The target is the glutathione-dependent formaldehyde-activating protein from Streptococcus.

Target sequence: MISGSCLCGAVAYQAQSVHPLVTYCHCNFCRKAAGTAFSSNILADKEGFTILKGEEVPSFYQSSPGKTRVFCSKCGSPLYHTKEDQPDLITIKLGTLDQTDEDFSNWSACHIWTESEKPWLDYQKGDFFKQTKN

Starting minibinder sequence: GLERLLRDIEEYFSKDQAEKISKILIDADEKGINVKTDPKTHTIDGVKFTAYQLVIIVLQDKGPQ

Predicted structure:
Amino acid sequence: MISGSCLCGAVAYQAQSVHPLVTYCHCNFCRKAAGTAFSSNILADKEGFTILKGEEVPSFYQSSPGKTRVFCSKCGSPLYHTKEDQPDLITIKLGTLDQTDEDFSNWSACHIWTESEKPWLDYQKGDFFKQTKN
Amino acid sequence: GLERLLRDIEEYFSKDQAEKISKILIDADEKGINVKTDPKTHTIDGVKFTAYQLVIIVLQDKGPQ
């Protein structure tokens, strides 16, 4: 279980069932949507995902066919995204995390879409799996 | 299904990574292993994953984000 909120606190959520992998996505869409060098993501089941506060506050943007990004209309915090071809799943933006009972010691983390990685970004190589495209 | 995952792996990963990940998922399927609950880990590029964590990577890495 995790819970989180946007920067201004107008939106809060809970996700009962999360999957034990953190992804750092370097694609151009993720960088622009988050305003970061890469996005940080956790995959959750749509079942058990609940908006606890501010259900009417989020705004929705379809960034590509079948993919919708959800963010706070008041402060702009990215909250999650959904994909039509994965209707039972929600991808939560990890920067919104407040509380969790998950034991992260048995989780893994990886960098994805690294072909779009910015050249000025410097992080410890070898400590993370990097998806690569030939 | 498994066939869809294998196509996605071939499309979005390097040949070396795709071969390693595909073999793990094919072996699990052939043995009737429920990957969601299987605690066995596999080392790829120095990092340990369960088969389920590899499925999660594939689900996250396909198509525009």

All structures and outcomes here are computed predictions, and none comes from a binding experiment.

The first round introduces F49D+Q65D into the binder, and computed binding goes down. Neither the variant nor the parent sequence, the best design so far, is placed reliably on the target, so contacts cannot explain this. Exchanging an aromatic ring in strand 2 for a charge may remove useful hydrophobic surface.

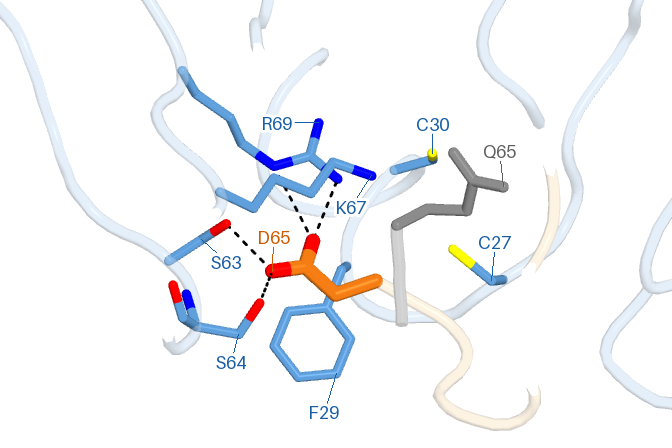
Binder replacement Q65D, with the old side chain gray and the new one orange, and target residues including F29, K67 and R69 in blue. The close-ups each come from a single predicted structure, whose polar contacts are dashed; the text goes by what most predictions agree on, which may be fewer bonds.

In round 2, F13V+I57H is predicted to be damaging. The pose is again uncertain, though shrinking a loop aromatic and making helix 3 more polar could both cost nonpolar packing.

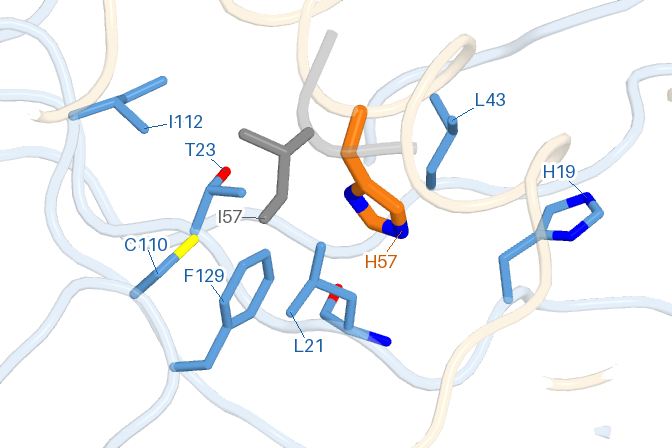
I57H with target L21, C110 and F129.

Y12N+K15M, in helices 1 and 2, leaves computed binding about level in round 3. Removing a ring and a positive charge yields no dependable pose, and the parent sequence stays.

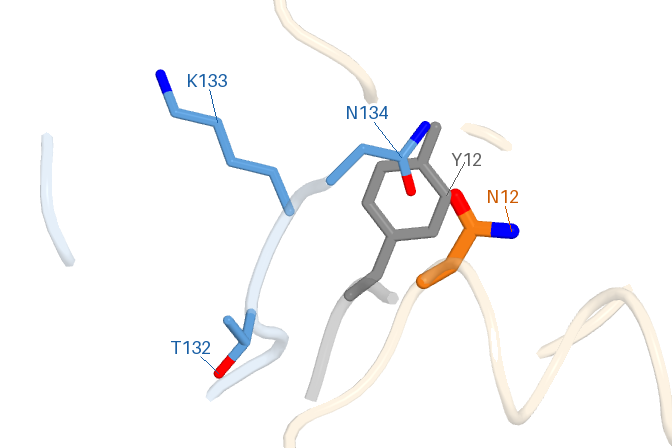
Y12N with target T132, K133 and N134.

With D45V+F49W in round 4, computed binding falls. A loop loses an acid and strand 2 gains a larger ring, but there are no trustworthy contacts to show which matters.

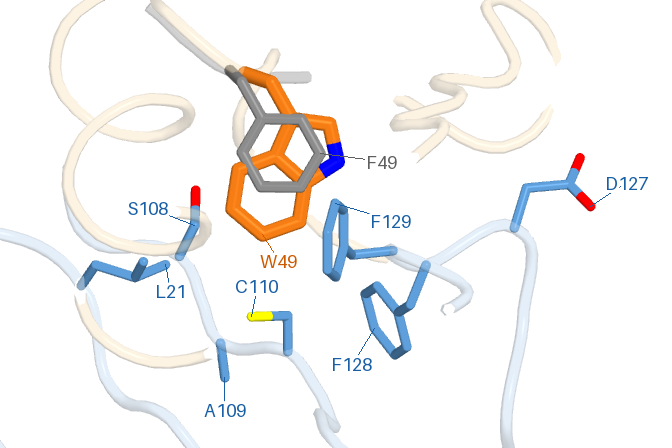
F49W with target S108, F128 and F129.

Round 5 tries K48Q+K62N, which is predicted to be tolerated, without gain. Turning lysines in strand 2 and helix 3 into neutral amides leaves the binder's placement unresolved.

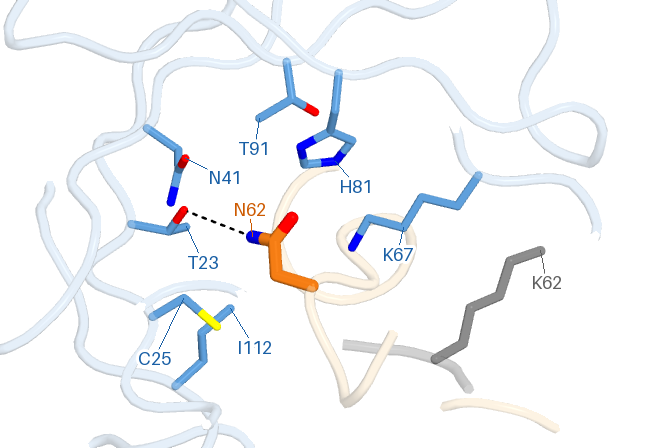
K62N with target K67, H81 and T91, the old binder overlaid on the new pose.

V47W+L59Q lowers computed binding in round 6. Extra bulk in strand 2 or the loss of a hydrophobic side chain in helix 3 might be responsible, although no reliable pose supports either reading.

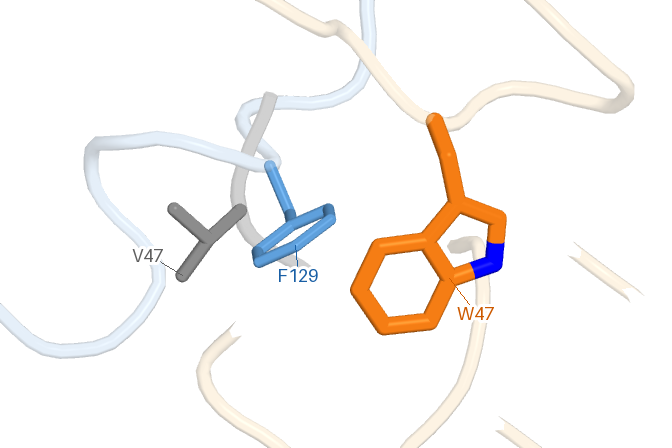
V47W with target F129, the old binder overlaid on the new pose.

In round 7, Q53E+I56S makes little difference to computed binding. Helix 3 acquires a negative charge and a small hydroxyl side chain, and the binding mode remains undefined.

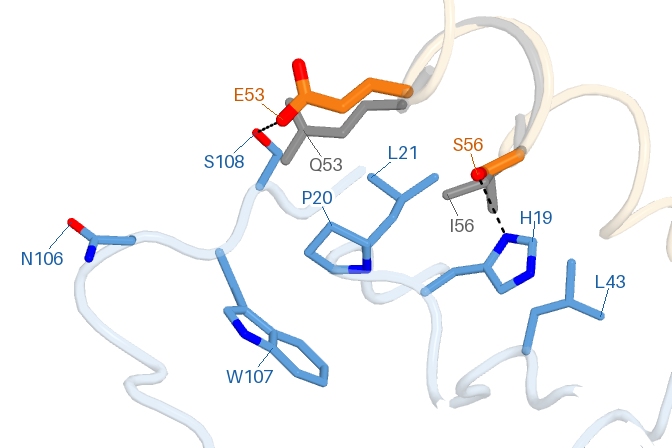
Q53E+I56S with target H19, P20, L21 and N106.

F13N+P64W is predicted to be tolerated in round 8. One aromatic ring leaves a loop and another appears at the end of helix 3, again without a settled pose.

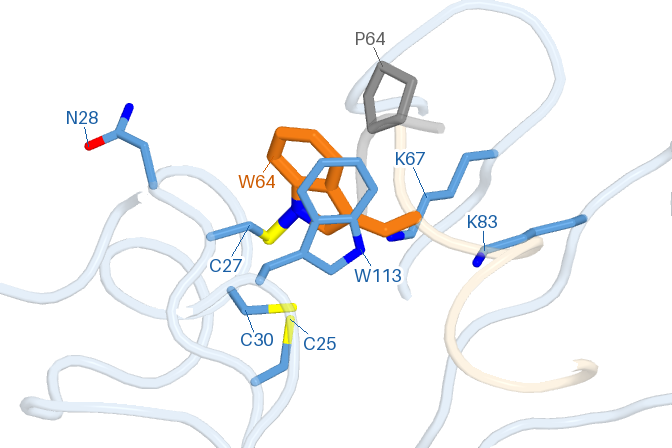
P64W with target C25, C30, K67 and W113.

Round 9 brings I56V+Q65M, and computed binding holds steady. Trimming a carbon from position 56 and making the terminal side chain nonpolar produce no interpretable interface.

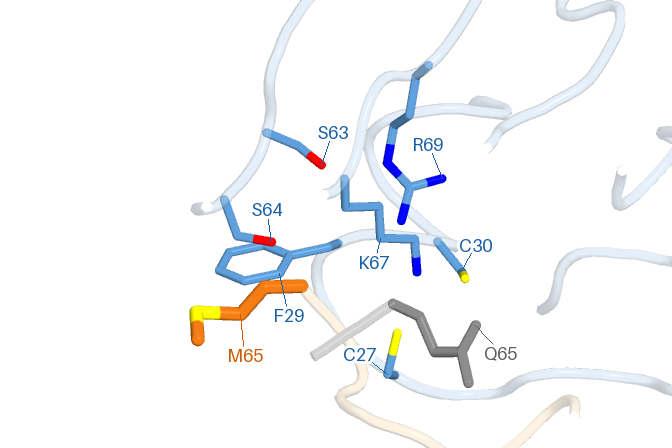
Q65M with target F29, S63 and K67.

I56V+Q60H, in round 10, is likewise neutral in the prediction. Pairing the valine with an imidazole one helical turn away still gives no reliable pose, and the starting design remains the parent sequence.

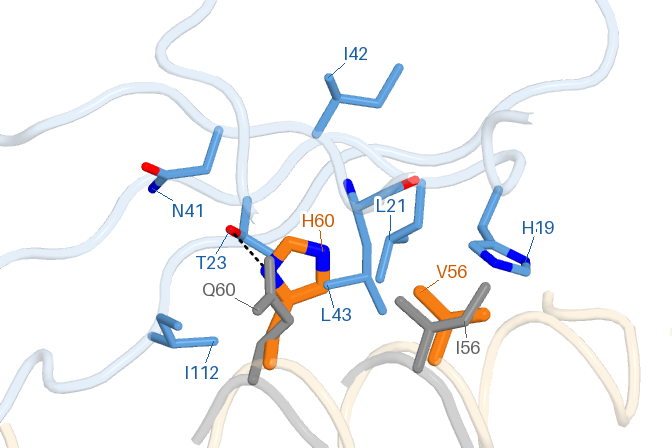
I56V+Q60H with target H19, L21, T23 and L43.

Round 11 tests E11F+I56S, and computed binding goes up. The binder now has a well-defined pose. Its F11, in helix 1, rests against target K133 and makes a backbone hydrogen bond to target Q131. Its S56, in helix 3, hydrogen-bonds to target H19 and lies against both H19 and L21.

A phenyl ring suits the aliphatic stem of a lysine, and a small hydroxyl suits a histidine. Yet I56S brought no gain alongside Q53E, so either F11 is needed or the glutamate masked a benefit. Both replacements enter the parent sequence.

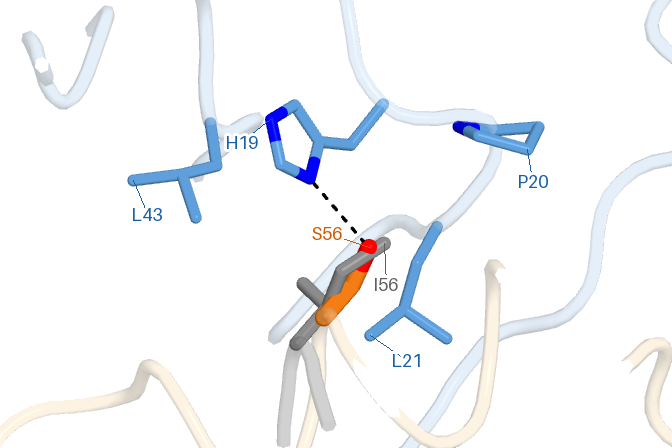
I56S with target H19, P20, L21 and L43.

In round 12, G63F+P64Y is predicted to be damaging. The original residues, at the end of helix 3, only graze target W113. The new F63 scarcely reaches target K83, while Y64 lies against target K67 and D85 and hydrogen-bonds to D85. Meanwhile, binder D61 loses its backbone hydrogen bond to target W113, and binder Q65 gives up target S63 and K67 for W113. The two rings may displace the binder's tail at a cost greater than their new contacts repay, and neither is kept.

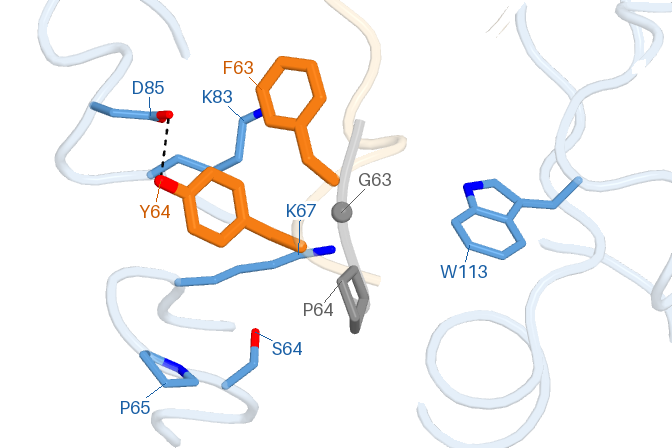
G63F+P64Y with target K67, K83, D85 and W113.

Q17L+L59D sends computed binding sharply down in round 13. In the parent sequence, Q17 of helix 2 just brushes target F129, whereas L59 of helix 3 nestles against target L43 and L89, its backbone bonded to target Q86. The variant has no dependable pose and is discarded. A carboxylate facing two leucines is the likelier cause, since it would shed water without finding a polar partner, but Q17L is not tested separately.

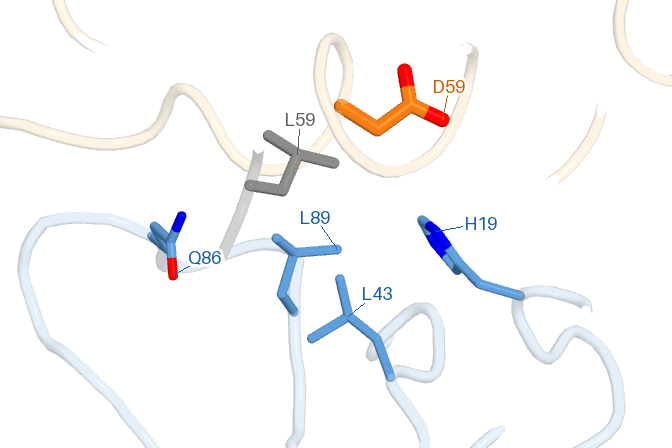
L59D with target L43, Q86 and L89, the variant overlaid on the earlier design's pose.

Round 14 introduces D61A+P64N, which is predicted to be advantageous. Binder D61 forms salt bridges with target K67 and K83; alanine gives these up, keeps the backbone hydrogen bond to target W113 and touches target Q131. Where proline makes almost no contact, N64 fits against target C25, C30 and I112, hydrogen-bonding to target H81 through its side chain and to K67 through its backbone. Binder Y12 also meets target W113, and binder K62 engages target K83 and Q86, although some contacts elsewhere disappear.

Removing the rigid proline and shortening residue 61 plausibly let the end of helix 3 settle into the target, outweighing the lost salt bridges. The pair is carried forward.

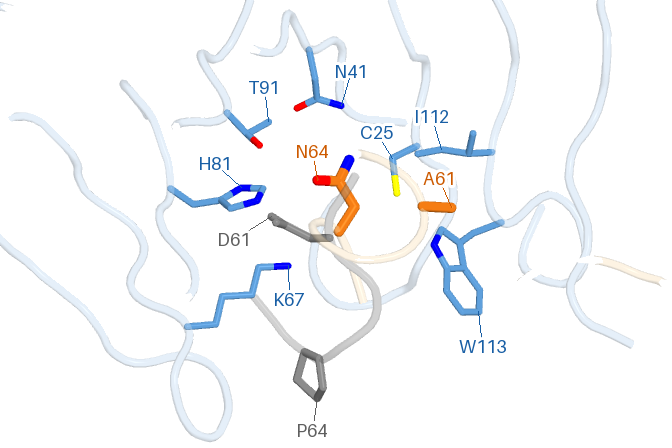
D61A+P64N with target C25, K67, H81 and W113, the old binder overlaid on the new pose.

With F13W+Q53M in round 15, computed binding drops steeply. The binder's loop residue F13 touches target F129 and Q131, but tryptophan retains only F129. Binder Q53 hydrogen-bonds to the target backbone at P20 and N106, whereas methionine merely leans on target P20, W107 and S108. Binder F11 and S56 also lose their packing with target K133 and L21, respectively. Unsatisfied backbone groups, an oversized ring or both could account for the drop, and the parent sequence is unchanged.

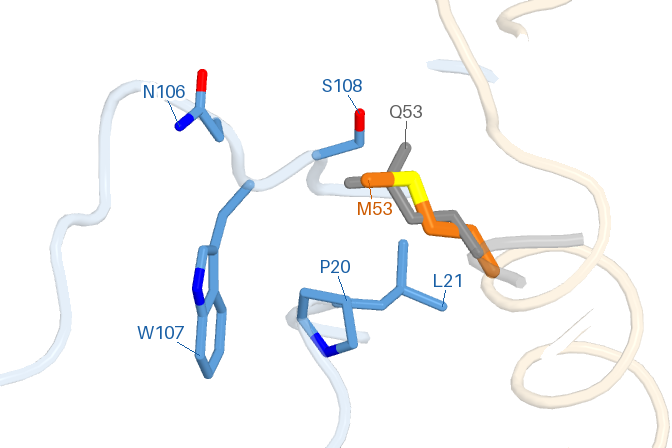
Q53M with target P20, N106, W107 and S108.

In round 16, I57L+G63H raises computed binding. Leucine preserves the contacts of binder position 57 with target L21 and F129, losing that with C110. Binder G63 offers only backbone hydrogen bonds, to target K67 and H81. Histidine keeps these, adds one to target Q86, and uses its side chain to bond with target H81, T91 and the backbone of L89. It also packs along the target strands at H81 to K83 and L89 to T91.

Although binder N64 loses its bond to target H81, the imidazole appears to fill a partly polar pocket left vacant by glycine. Phenylalanine, tried here in a different background, cannot make such side-chain bonds. The contacts point to H63, but its effect is not separated from that of L57, and both are retained.

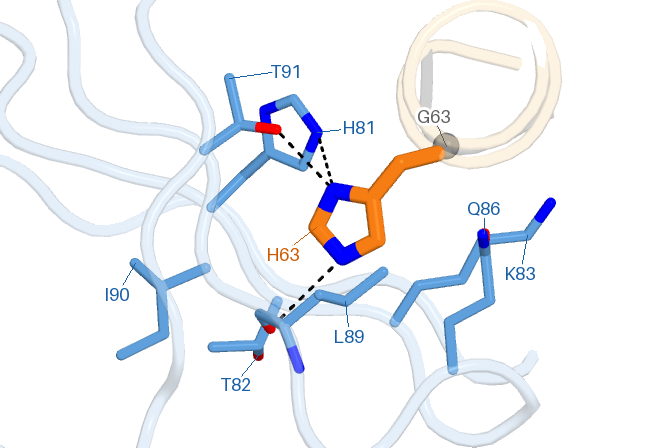
G63H with target H81, K83, Q86, L89 and T91.

The best design overall carries E11F+I56S+I57L+D61A+G63H+P64N. Its interface is modelled with confidence, and its computed binding is far above that of the starting design.

Final sequence: GLERLLRDIEFYFSKDQAEKISKILIDADEKGINVKTDPKTHTIDGVKFTAYQLVSLVLQAKHNQ

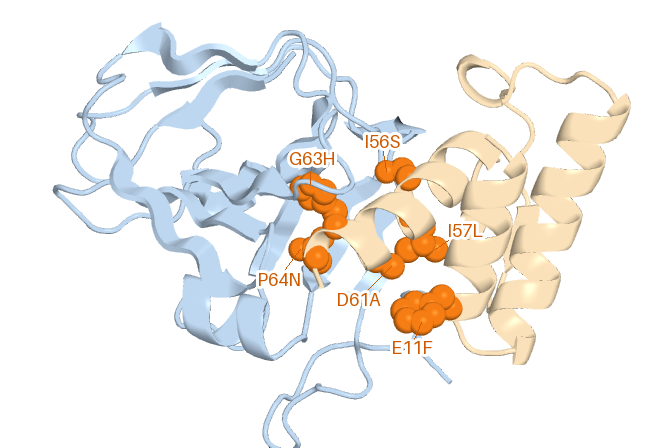
The final complex, with the target pale blue, the binder pale orange and side chains that differ from the start as orange spheres.

Against this target, the predictions favor an interface carried mainly by binder helix 3. It needs aliphatic side chains at positions 57 and 59, facing target L21, F129, L43 and L89. Beside them it needs hydrogen-bonding groups: binder Q53 for the target backbone at P20 and N106, S56 for target H19, and Q60 for target T23. The helix end fares best with a small residue at 61, histidine at 63 and asparagine at 64. Outside this helix, binder F11, Y12, F13 and F49 lay aromatic rings against target K133, W113, Q131 and F129, respectively, while binder Q17 bonds to target K130 and T132.

Because the replacements come in pairs, the individual preferences remain inferences. With that limit, the predictions argue against charged or polar residues at binder positions 49, 57 and 59, tryptophan at 13, 47 or 49, loss of the hydrogen-bonding amide at 53, and bulky aromatics at both 63 and 64.